User: A tyrosine on the first helix of an archaeal DNA-binding protein lies beside a patch of leucines and an isoleucine, and a nanobody is modelled against this site.

The target is: MRDEYVRWIEEALWALDTAKILHREARYNAAAFYAQQAAELAVKALLYYVNEAPWGHSVRILLERYFEGTNMKPVDELLEAARELDRHYIPARYPNAHPDGTPHEAYDESTSRRAIEAAERES

The starting nanobody is: QLQLVESGGGLVQAGGSMRLSCAASGTSTLIDMGWHRQAPGKQRELVAKIILSYPLYDDSVKGRFTISRDNTKNTVYLQMNSLKVEDTAVYYCAAIPVGGGGKYYWGQGTQVTVSS

Backbone model:
């Protein structure tokens, strides 16, 4: 039986690979969403490792909980990547997060690439 | 077949510094990678590990030891500063690969001796 945190890490890495596949296929909003999902899963794995129940979808908030709970100095680069990814959780999927148009129209190659790079830092 | 090779151990005076390295052979993605130590007559204990990109430290080494990972080489480093006699132990590299069922793989160990 695998430890719980291992299961969440393995799915995080699977989600990151999914984001890269979507990016190669020019599905940029979906790639950005799965980049956020990969980081969310990874930080939830950390919380499981330290025996905390992870709640919510904000990579930044989850990561701040991890630093506080382990009495660690926050790492600015990881928090910056987390803030990038949190911006994609709703707008990558829902048209009402945009003043007009659709999520797939609002997302481009460079935004998707930055999201994947941010998820790689969290992974 | 994952193999872990430690280097960098030896003798150092109290207050000194030492850097350990651990290289993982093969192409496996590693879930975590880090260092445990075993002093004579004691059980092996965690010193530091990186889970993905996130370091974790035992309280006895926080502020003195720094773990880092080279993303391109499957290599982890342990920078040990302000060394104490209590840090004397055999230091083992350990890692869990993706798809390995959550099992640790271990290196052969490297002796660190801190003299007063």
């Amino acid at each position: 039986m695998r430890d719980e945190y291992v299961r969440w890490i393995e799915e995080a890495l699977w989600a990151l690979d999914t984001a890269k596949i979507l990016h190669r296929e020019a599905r940029y909003n979906a790639a950005a969403f799965y980049a956020q999902q990969a980081a969310e899963l990874a930080v939830k794995a950390l919380l499981y490792y330290v025996n905390e129940a992870p709640w919510g979808h904000s990579v930044r908030i989850l990561l701040e909980r991890y630093f506080e709970g382990t009495n660690m100095k926050p790492v600015d680069e990881l928090l910056e990547a987390a803030r990038e990814l949190d911006r994609h959780y709703i707008p990558a999927r829902y048209p009402n997060a945009h003043p007009d148009g659709t999520p797939h129209e609002a997302y481009d190659e460079s935004t998707s690439r930055r999201a994947i790079e941010a998820a790689e830092r969290e992974s | 077949q994952l193999q872990l090779v430690e280097s960098g151990g030896g003798l150092v005076q109290a207050g000194g510094s030492m850097r350990l390295s651990c290289a993982a052979s093969g192409t496996s993605t590693l879930i975590d990678m880090g260092w445990h130590r075993q002093a004579p007559g004691k059980q092996r204990e965690l010193v530091a590990k990186i889970i993905l990109s996130y370091p974790l430290y035992d309280d006895s080494v926080k502020g003195r030891f720094t773990i880092s990972r080279d993303n391109t080489k499957n290599t982890v480093y342990l920078q040990m500063n302000s060394l104490k006699v209590e840090d004397t132990a055999v230091y083992y590299c350990a890692a869990i690969p993706v798809g390995g069922g959550g099992k640790y793989y271990w290196g052969q160990g490297t002796q660190v001796t801190v003299s007063s």

How do they meet?

Advisor: That tyrosine, target Y5, hydrogen-bonds to binder D32 in CDR1. CDR2 covers target I9, L13, L46 and Y49 and reaches the C-terminus, while CDR3 meets target E10. All structures and binding effects here come from computation, not from experiment. Numbering runs sequentially along each chain, without an antibody scheme.

User: The first trial is K49→I/G102→N. Binder K49 rests against target Y49, and G102 grazes target R2 and V6. What happens?

Advisor: The variant ranks far worse than the start, which remains the running best. No reliable binding geometry emerges, so contacts cannot show which substitution is responsible.

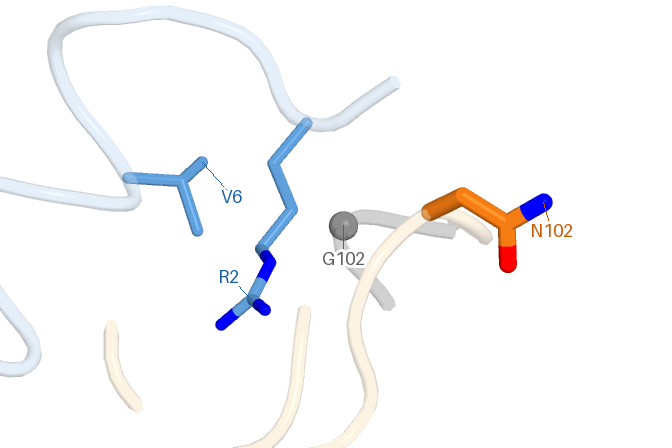
G102→N is overlaid on the earlier pose near target R2 and V6, with the old residue gray, the new orange and the target blue. Dashes in these pictures mark polar contacts in a single prediction; the text counts only contacts that most of the models share.

User: What about S53→D/Y54→W/L56→N? S53 hydrogen-bonds to the target's R121 backbone, Y54 lies against target L46, L63 and L78 and bonds to E122, and L56 touches target Y49.

Advisor: Predicted affinity decreases sharply, again without a dependable pose, so the start stays. A bulkier ring flanked by more polar groups may fit this leucine-rich patch poorly.

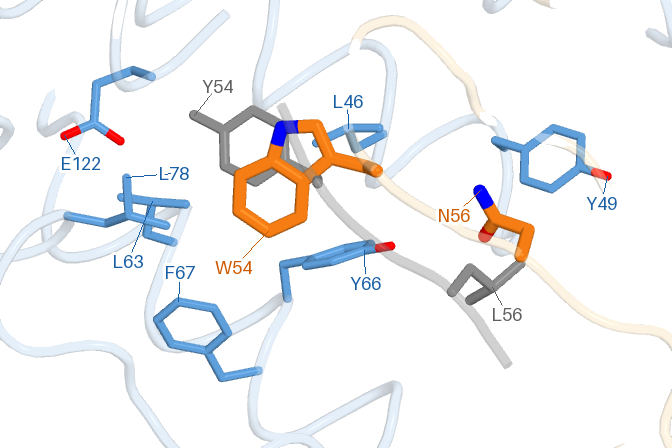
Y54→W and L56→N appear with target L46, Y49, L63 and L78.

User: In D32→E/Y104→R, both positions face target Y5, D32 with a hydrogen bond and Y104 only faintly. How does that fare?

Advisor: The pair is computed to be favorable and becomes the running best. E32 keeps the hydrogen bond to target Y5, and R104 also forms one. Long, flexible polar side chains may reach the tyrosine more comfortably, though neither substitution is tested alone.

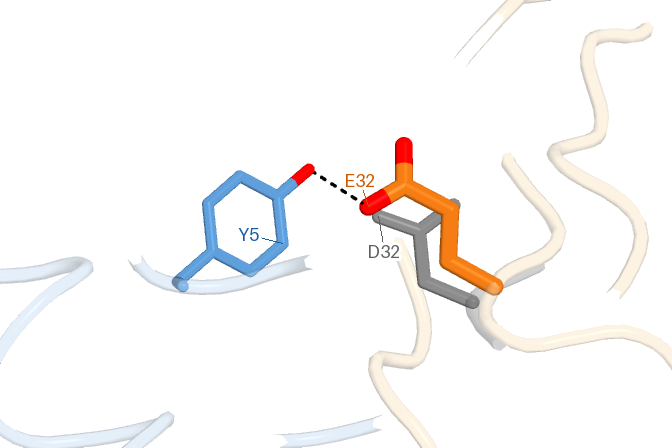
D32→E is shown beside target Y5.

User: Next is S53→V/Y54→F. S53 now only brushes the target's C-terminus, while Y54 retains its leucine contacts and hydrogen bonds to target E122.

Advisor: Predicted affinity increases, and both substitutions carry forward. V53 nestles against target E122 and S123. F54 gives up the hydrogen bonds but keeps the leucines and adds target Y66. Binder K49 gains a hydrogen bond to target Y5, as does the binder's P55 backbone to target Y66. Nonpolar packing may be worth more here than hydroxyls, which must shed water to bind.

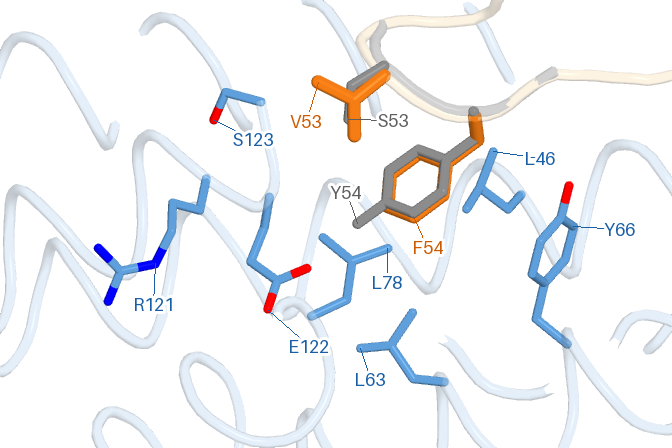
S53→V and Y54→F sit among target L46, L63, Y66, L78, E122 and S123.

User: And E32→W/G101→K? E32 bonds to target Y5, and G101 skims target R2 and E10.

Advisor: This ranks far worse than the running best. W32 both bonds to and presses against target Y5, while K101 hardly reaches target R2. Binder K49 loses its bond to Y5, and binder I51 loses target Y5 and I9, suggesting that the large indole displaces its neighbors.

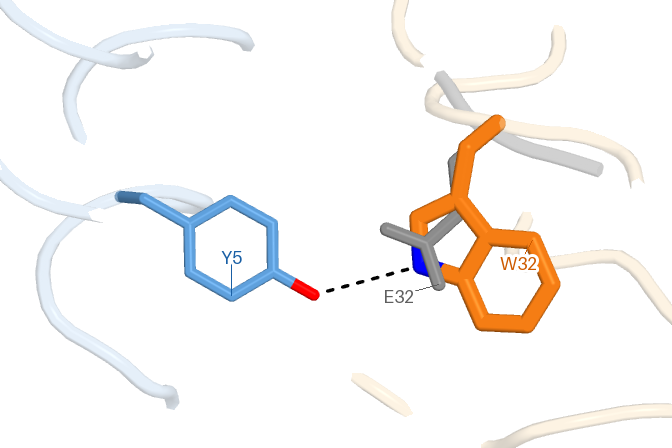
E32→W is drawn with target Y5.

User: E32→G/R104→L changes side chains that each hydrogen-bond to target Y5. What follows?

Advisor: Predicted affinity is lower, and the pair is dropped. Neither new residue holds a lasting contact, and binder K49 loses its hold on target Y5 and Y49. Dismantling the polar network around Y5 is the likely cost.

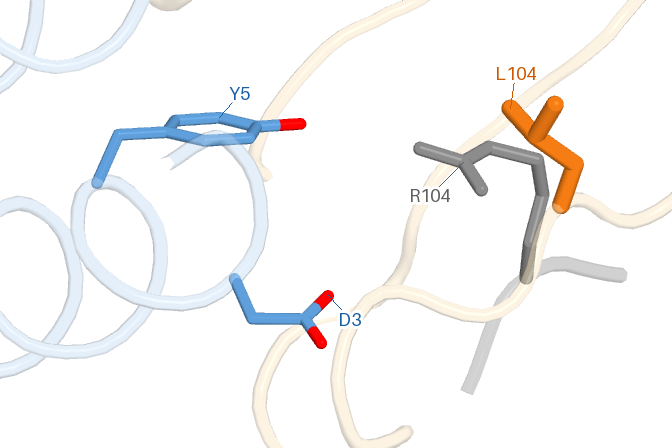
R104→L appears near target D3 and Y5.

User: Consider K49→Y/I51→V/G101→Q. K49 bonds to target Y5 and Y49, I51 contacts both tyrosines plus target I9 and L46, and G101 is at the fringe of target R2 and E10.

Advisor: The set is computed to be strongly unfavorable. The binder's new tyrosine scarcely meets target Y49, and V51 falls short of target Y5, although Q101 hydrogen-bonds to target R2. The weakened grip on the target's tyrosines probably outweighs that gain.

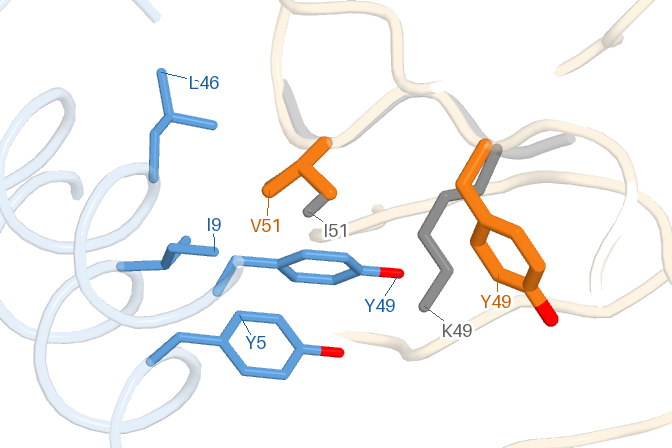
Binder K49→Y and I51→V face target Y5, I9, L46 and Y49.

User: What of E32→D/V53→S/F54→Y, which restores starting residues? E32 bonds to target Y5, V53 touches target E122 and S123, and F54 covers the leucine patch and target Y66.

Advisor: It ranks worse, leaving the running best unchanged. The original hydrogen bonds to target Y5, R121 and E122 are present, but those from binder K49 to target Y5 and binder P55 to target Y66 vanish. Binder R104 remains, so it apparently cannot supply the earlier gains alone.

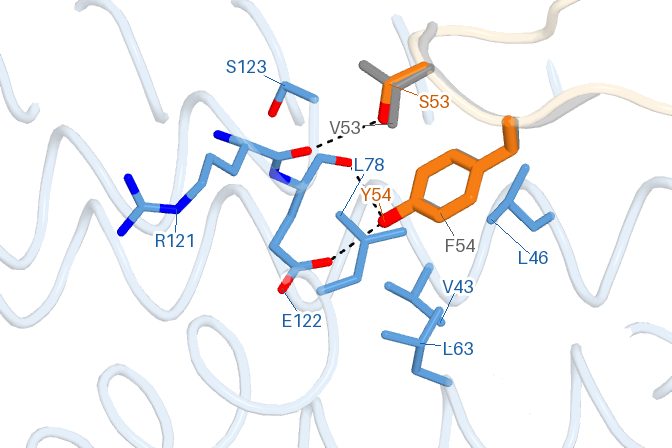
V53→S and F54→Y are shown with target L46, L63, L78, R121 and E122.

User: How about I31→V/L52→S? I31 leans on target I9 and E10, and L52 on target I9, L13 and S123.

Advisor: Predicted affinity is essentially unchanged, so the running best stands. V31 adds target V6, and S52 keeps target I9 while hydrogen-bonding to the S123 backbone. Binder I96 and V98 pick up target V6 and E10, but binder F54 loses target L63 and Y66, and K49 its bond to target Y5. Gains and losses seem to cancel.

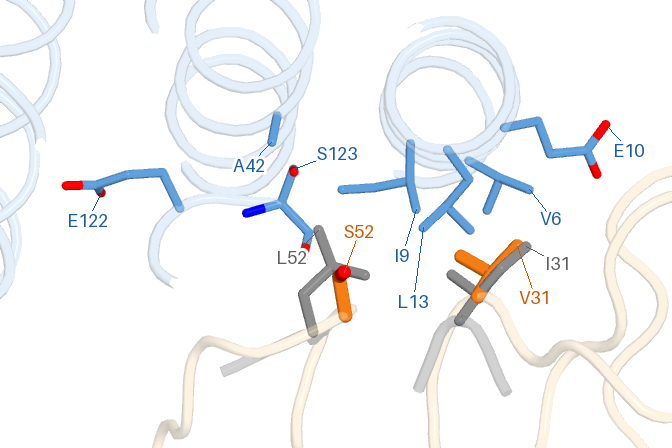
I31→V and L52→S appear with target V6, I9, E10, L13 and S123.

User: Then I31→M/K49→I, where I31 touches target I9 and E10, and K49 bonds to target Y5 and Y49?

Advisor: It ranks about level and is not adopted. M31 keeps the same partners, and I49 lies against target Y49 without hydrogen bonds. The lysine is thus dispensable in this setting, hinting that the first trial's result involved G102→N or the different surrounding residues.

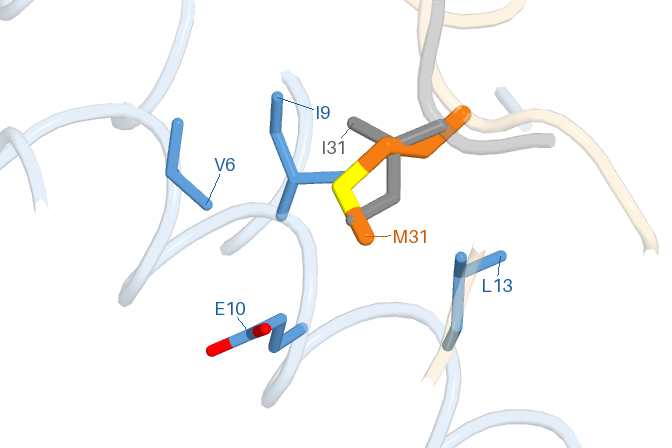
I31→M is drawn beside target V6, I9, E10 and L13.

User: What does I31→V/L52→S/L56→V do? I31 and L52 contact target I9 and its surroundings as before, and L56 touches target Y49 and Y66.

Advisor: Predicted affinity is higher, making this the running best. V31 again adds target V6, S52 bonds to the target's S123 backbone, and V56 keeps only target Y49. Binder F54 loses target L63, Y66 and L78. Since I31→V/L52→S alone was neutral, L56→V makes the difference in this background. The shorter side chain may let the loop settle with binder K49 still bonded to target Y5.

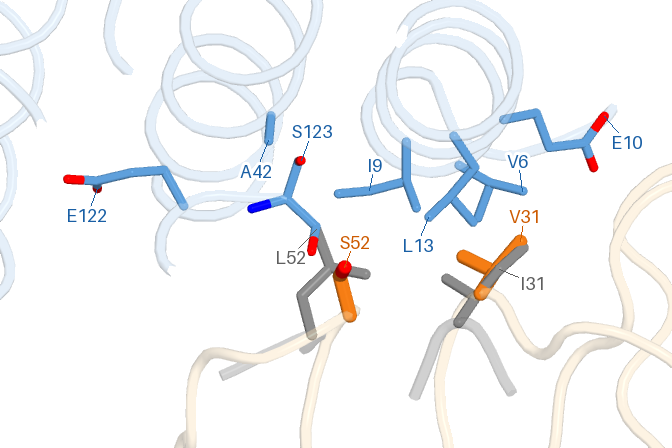
I31→V and L52→S are seen against target V6, I9, L13 and S123.

User: Take F54→V/P55→I/G99→Y. F54 now contacts target L46 and E122, P55 has no regular partner, and G99 just reaches target E10.

Advisor: Together they are computed to be unfavorable. V54 touches target L46 and Y66, I55 stays uninvolved, and Y99 adds packing and hydrogen bonds at target E10 and W14. Binder I51, however, loses target I9 and L46. New contacts at the edge may not repay a loosened hydrophobic center.

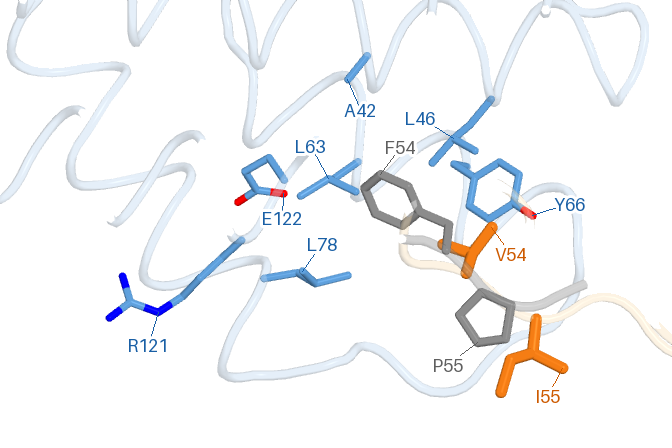
F54→V and P55→I appear with target L46, L63, Y66, L78 and E122.

User: And I51→D/I96→L/P97→E? I51 sits among target Y5, I9, L46 and Y49, I96 meets target V6, and P97 lightly touches target E10.

Advisor: Predicted affinity is far lower, and the variant cannot be placed with confidence. Burying a carboxylate at binder position 51 is a plausible cause, and E97 might also repel target E10.

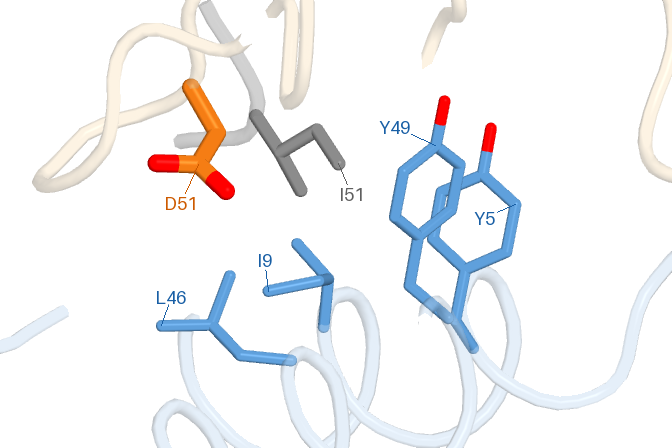
I51→D is overlaid on the earlier pose among target Y5, I9, L46 and Y49.

User: What happens with E32→V/G101→R? E32 bonds to target Y5, and G101 grazes target R2.

Advisor: The variant ranks worse than the running best. V32 touches target Y5 but cannot hydrogen-bond through its side chain, binder K49 also loses its bond there, and R101 finds no stable partner. Nonpolar contact seems a poor replacement at this tyrosine.

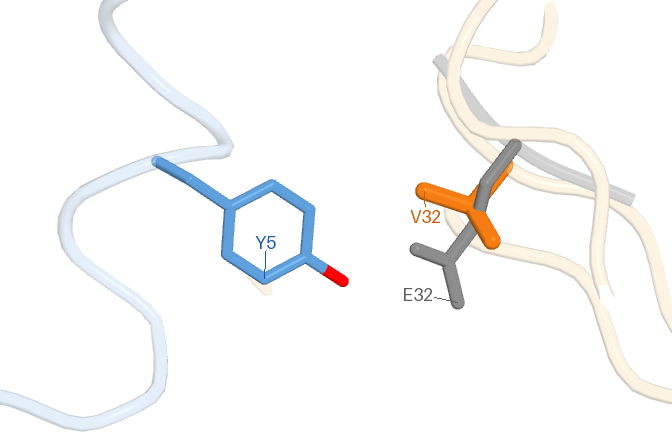
E32→V is shown next to target Y5.

User: In E32→W/S52→L, E32 starts out bonded to target Y5, and S52 touches target I9 and bonds to the S123 backbone. The result?

Advisor: Predicted affinity decreases, so neither is kept. L52 reaches target I9, L13, A42 and S123, and binder F54 regains its wider contacts. W32 bonds to target Y5, but binder K49 and I51 lose their interactions with that ring, as in the earlier tryptophan trial. Crowding is again a reasonable inference.

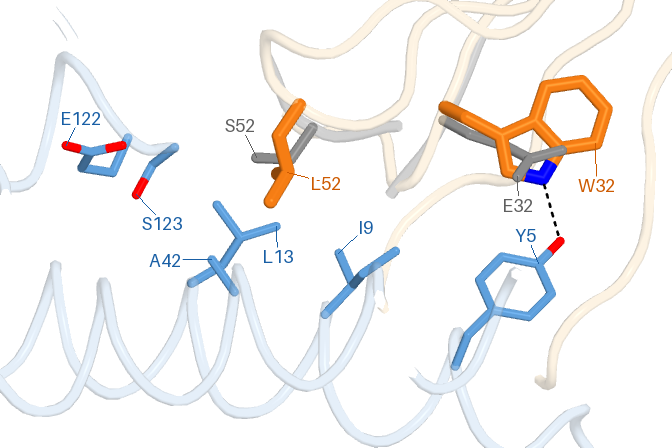
E32→W and S52→L appear with target Y5, I9, L13, A42 and S123.

User: How does V98→F/G102→Q compare? V98 rests on target E10, and G102 skirts target R2, V6 and E10.

Advisor: It is computed to be roughly neutral, and the running best stays. F98 spreads over target E10, L13 and W14, while Q102 touches target V6 and hydrogen-bonds to E10. Binder V31 loses target V6. The contacts do not explain why the broader footprint brings no gain.

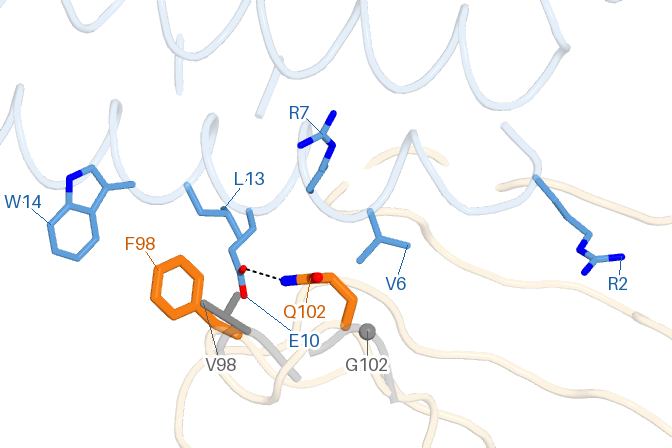
V98→F and G102→Q are drawn with target V6, E10, L13 and W14.

User: Which design is best overall, and what does this target want?

Advisor: The best carries I31→V/D32→E/L52→S/S53→V/Y54→F/L56→V/Y104→R. It ranks far better than the start, with a confidently predicted interface.

Its sequence is: QLQLVESGGGLVQAGGSMRLSCAASGTSTLVEMGWHRQAPGKQRELVAKIISVFPVYDDSVKGRFTISRDNTKNTVYLQMNSLKVEDTAVYYCAAIPVGGGGKRYWGQGTQVTVSS

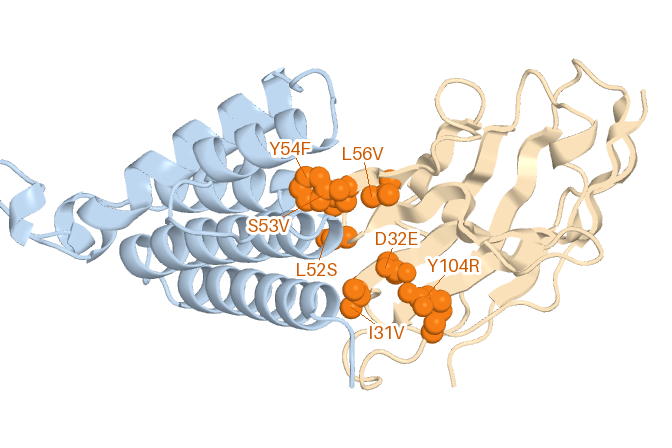
The whole complex shows the target in pale blue and the binder in pale orange, with side chains changed from the start as orange spheres.

The predictions favor a compact hydrophobic CDR2: I51 against target Y5, I9, L46 and Y49, V53 and F54 together at the target's C-terminus and L46, and a small V56 on target Y49. They also favor glutamate at binder position 32, hydrogen-bonded to target Y5. Binder K49 bonds to target Y5 and Y49, although isoleucine is tolerated there in one setting. Binder V31 and S52 suit target I9 and its surroundings when combined with V56, while binder I96 and V98 cover target V6 and E10.

Judging from combined substitutions, the predictions disfavor tryptophan, glycine or valine at binder position 32, a shorter or charged residue at 51, and tryptophan or valine at 54. Extra CDR3 contacts bring no evident computed benefit, so preserving the central packing and the hydrogen bonding to target Y5 comes first.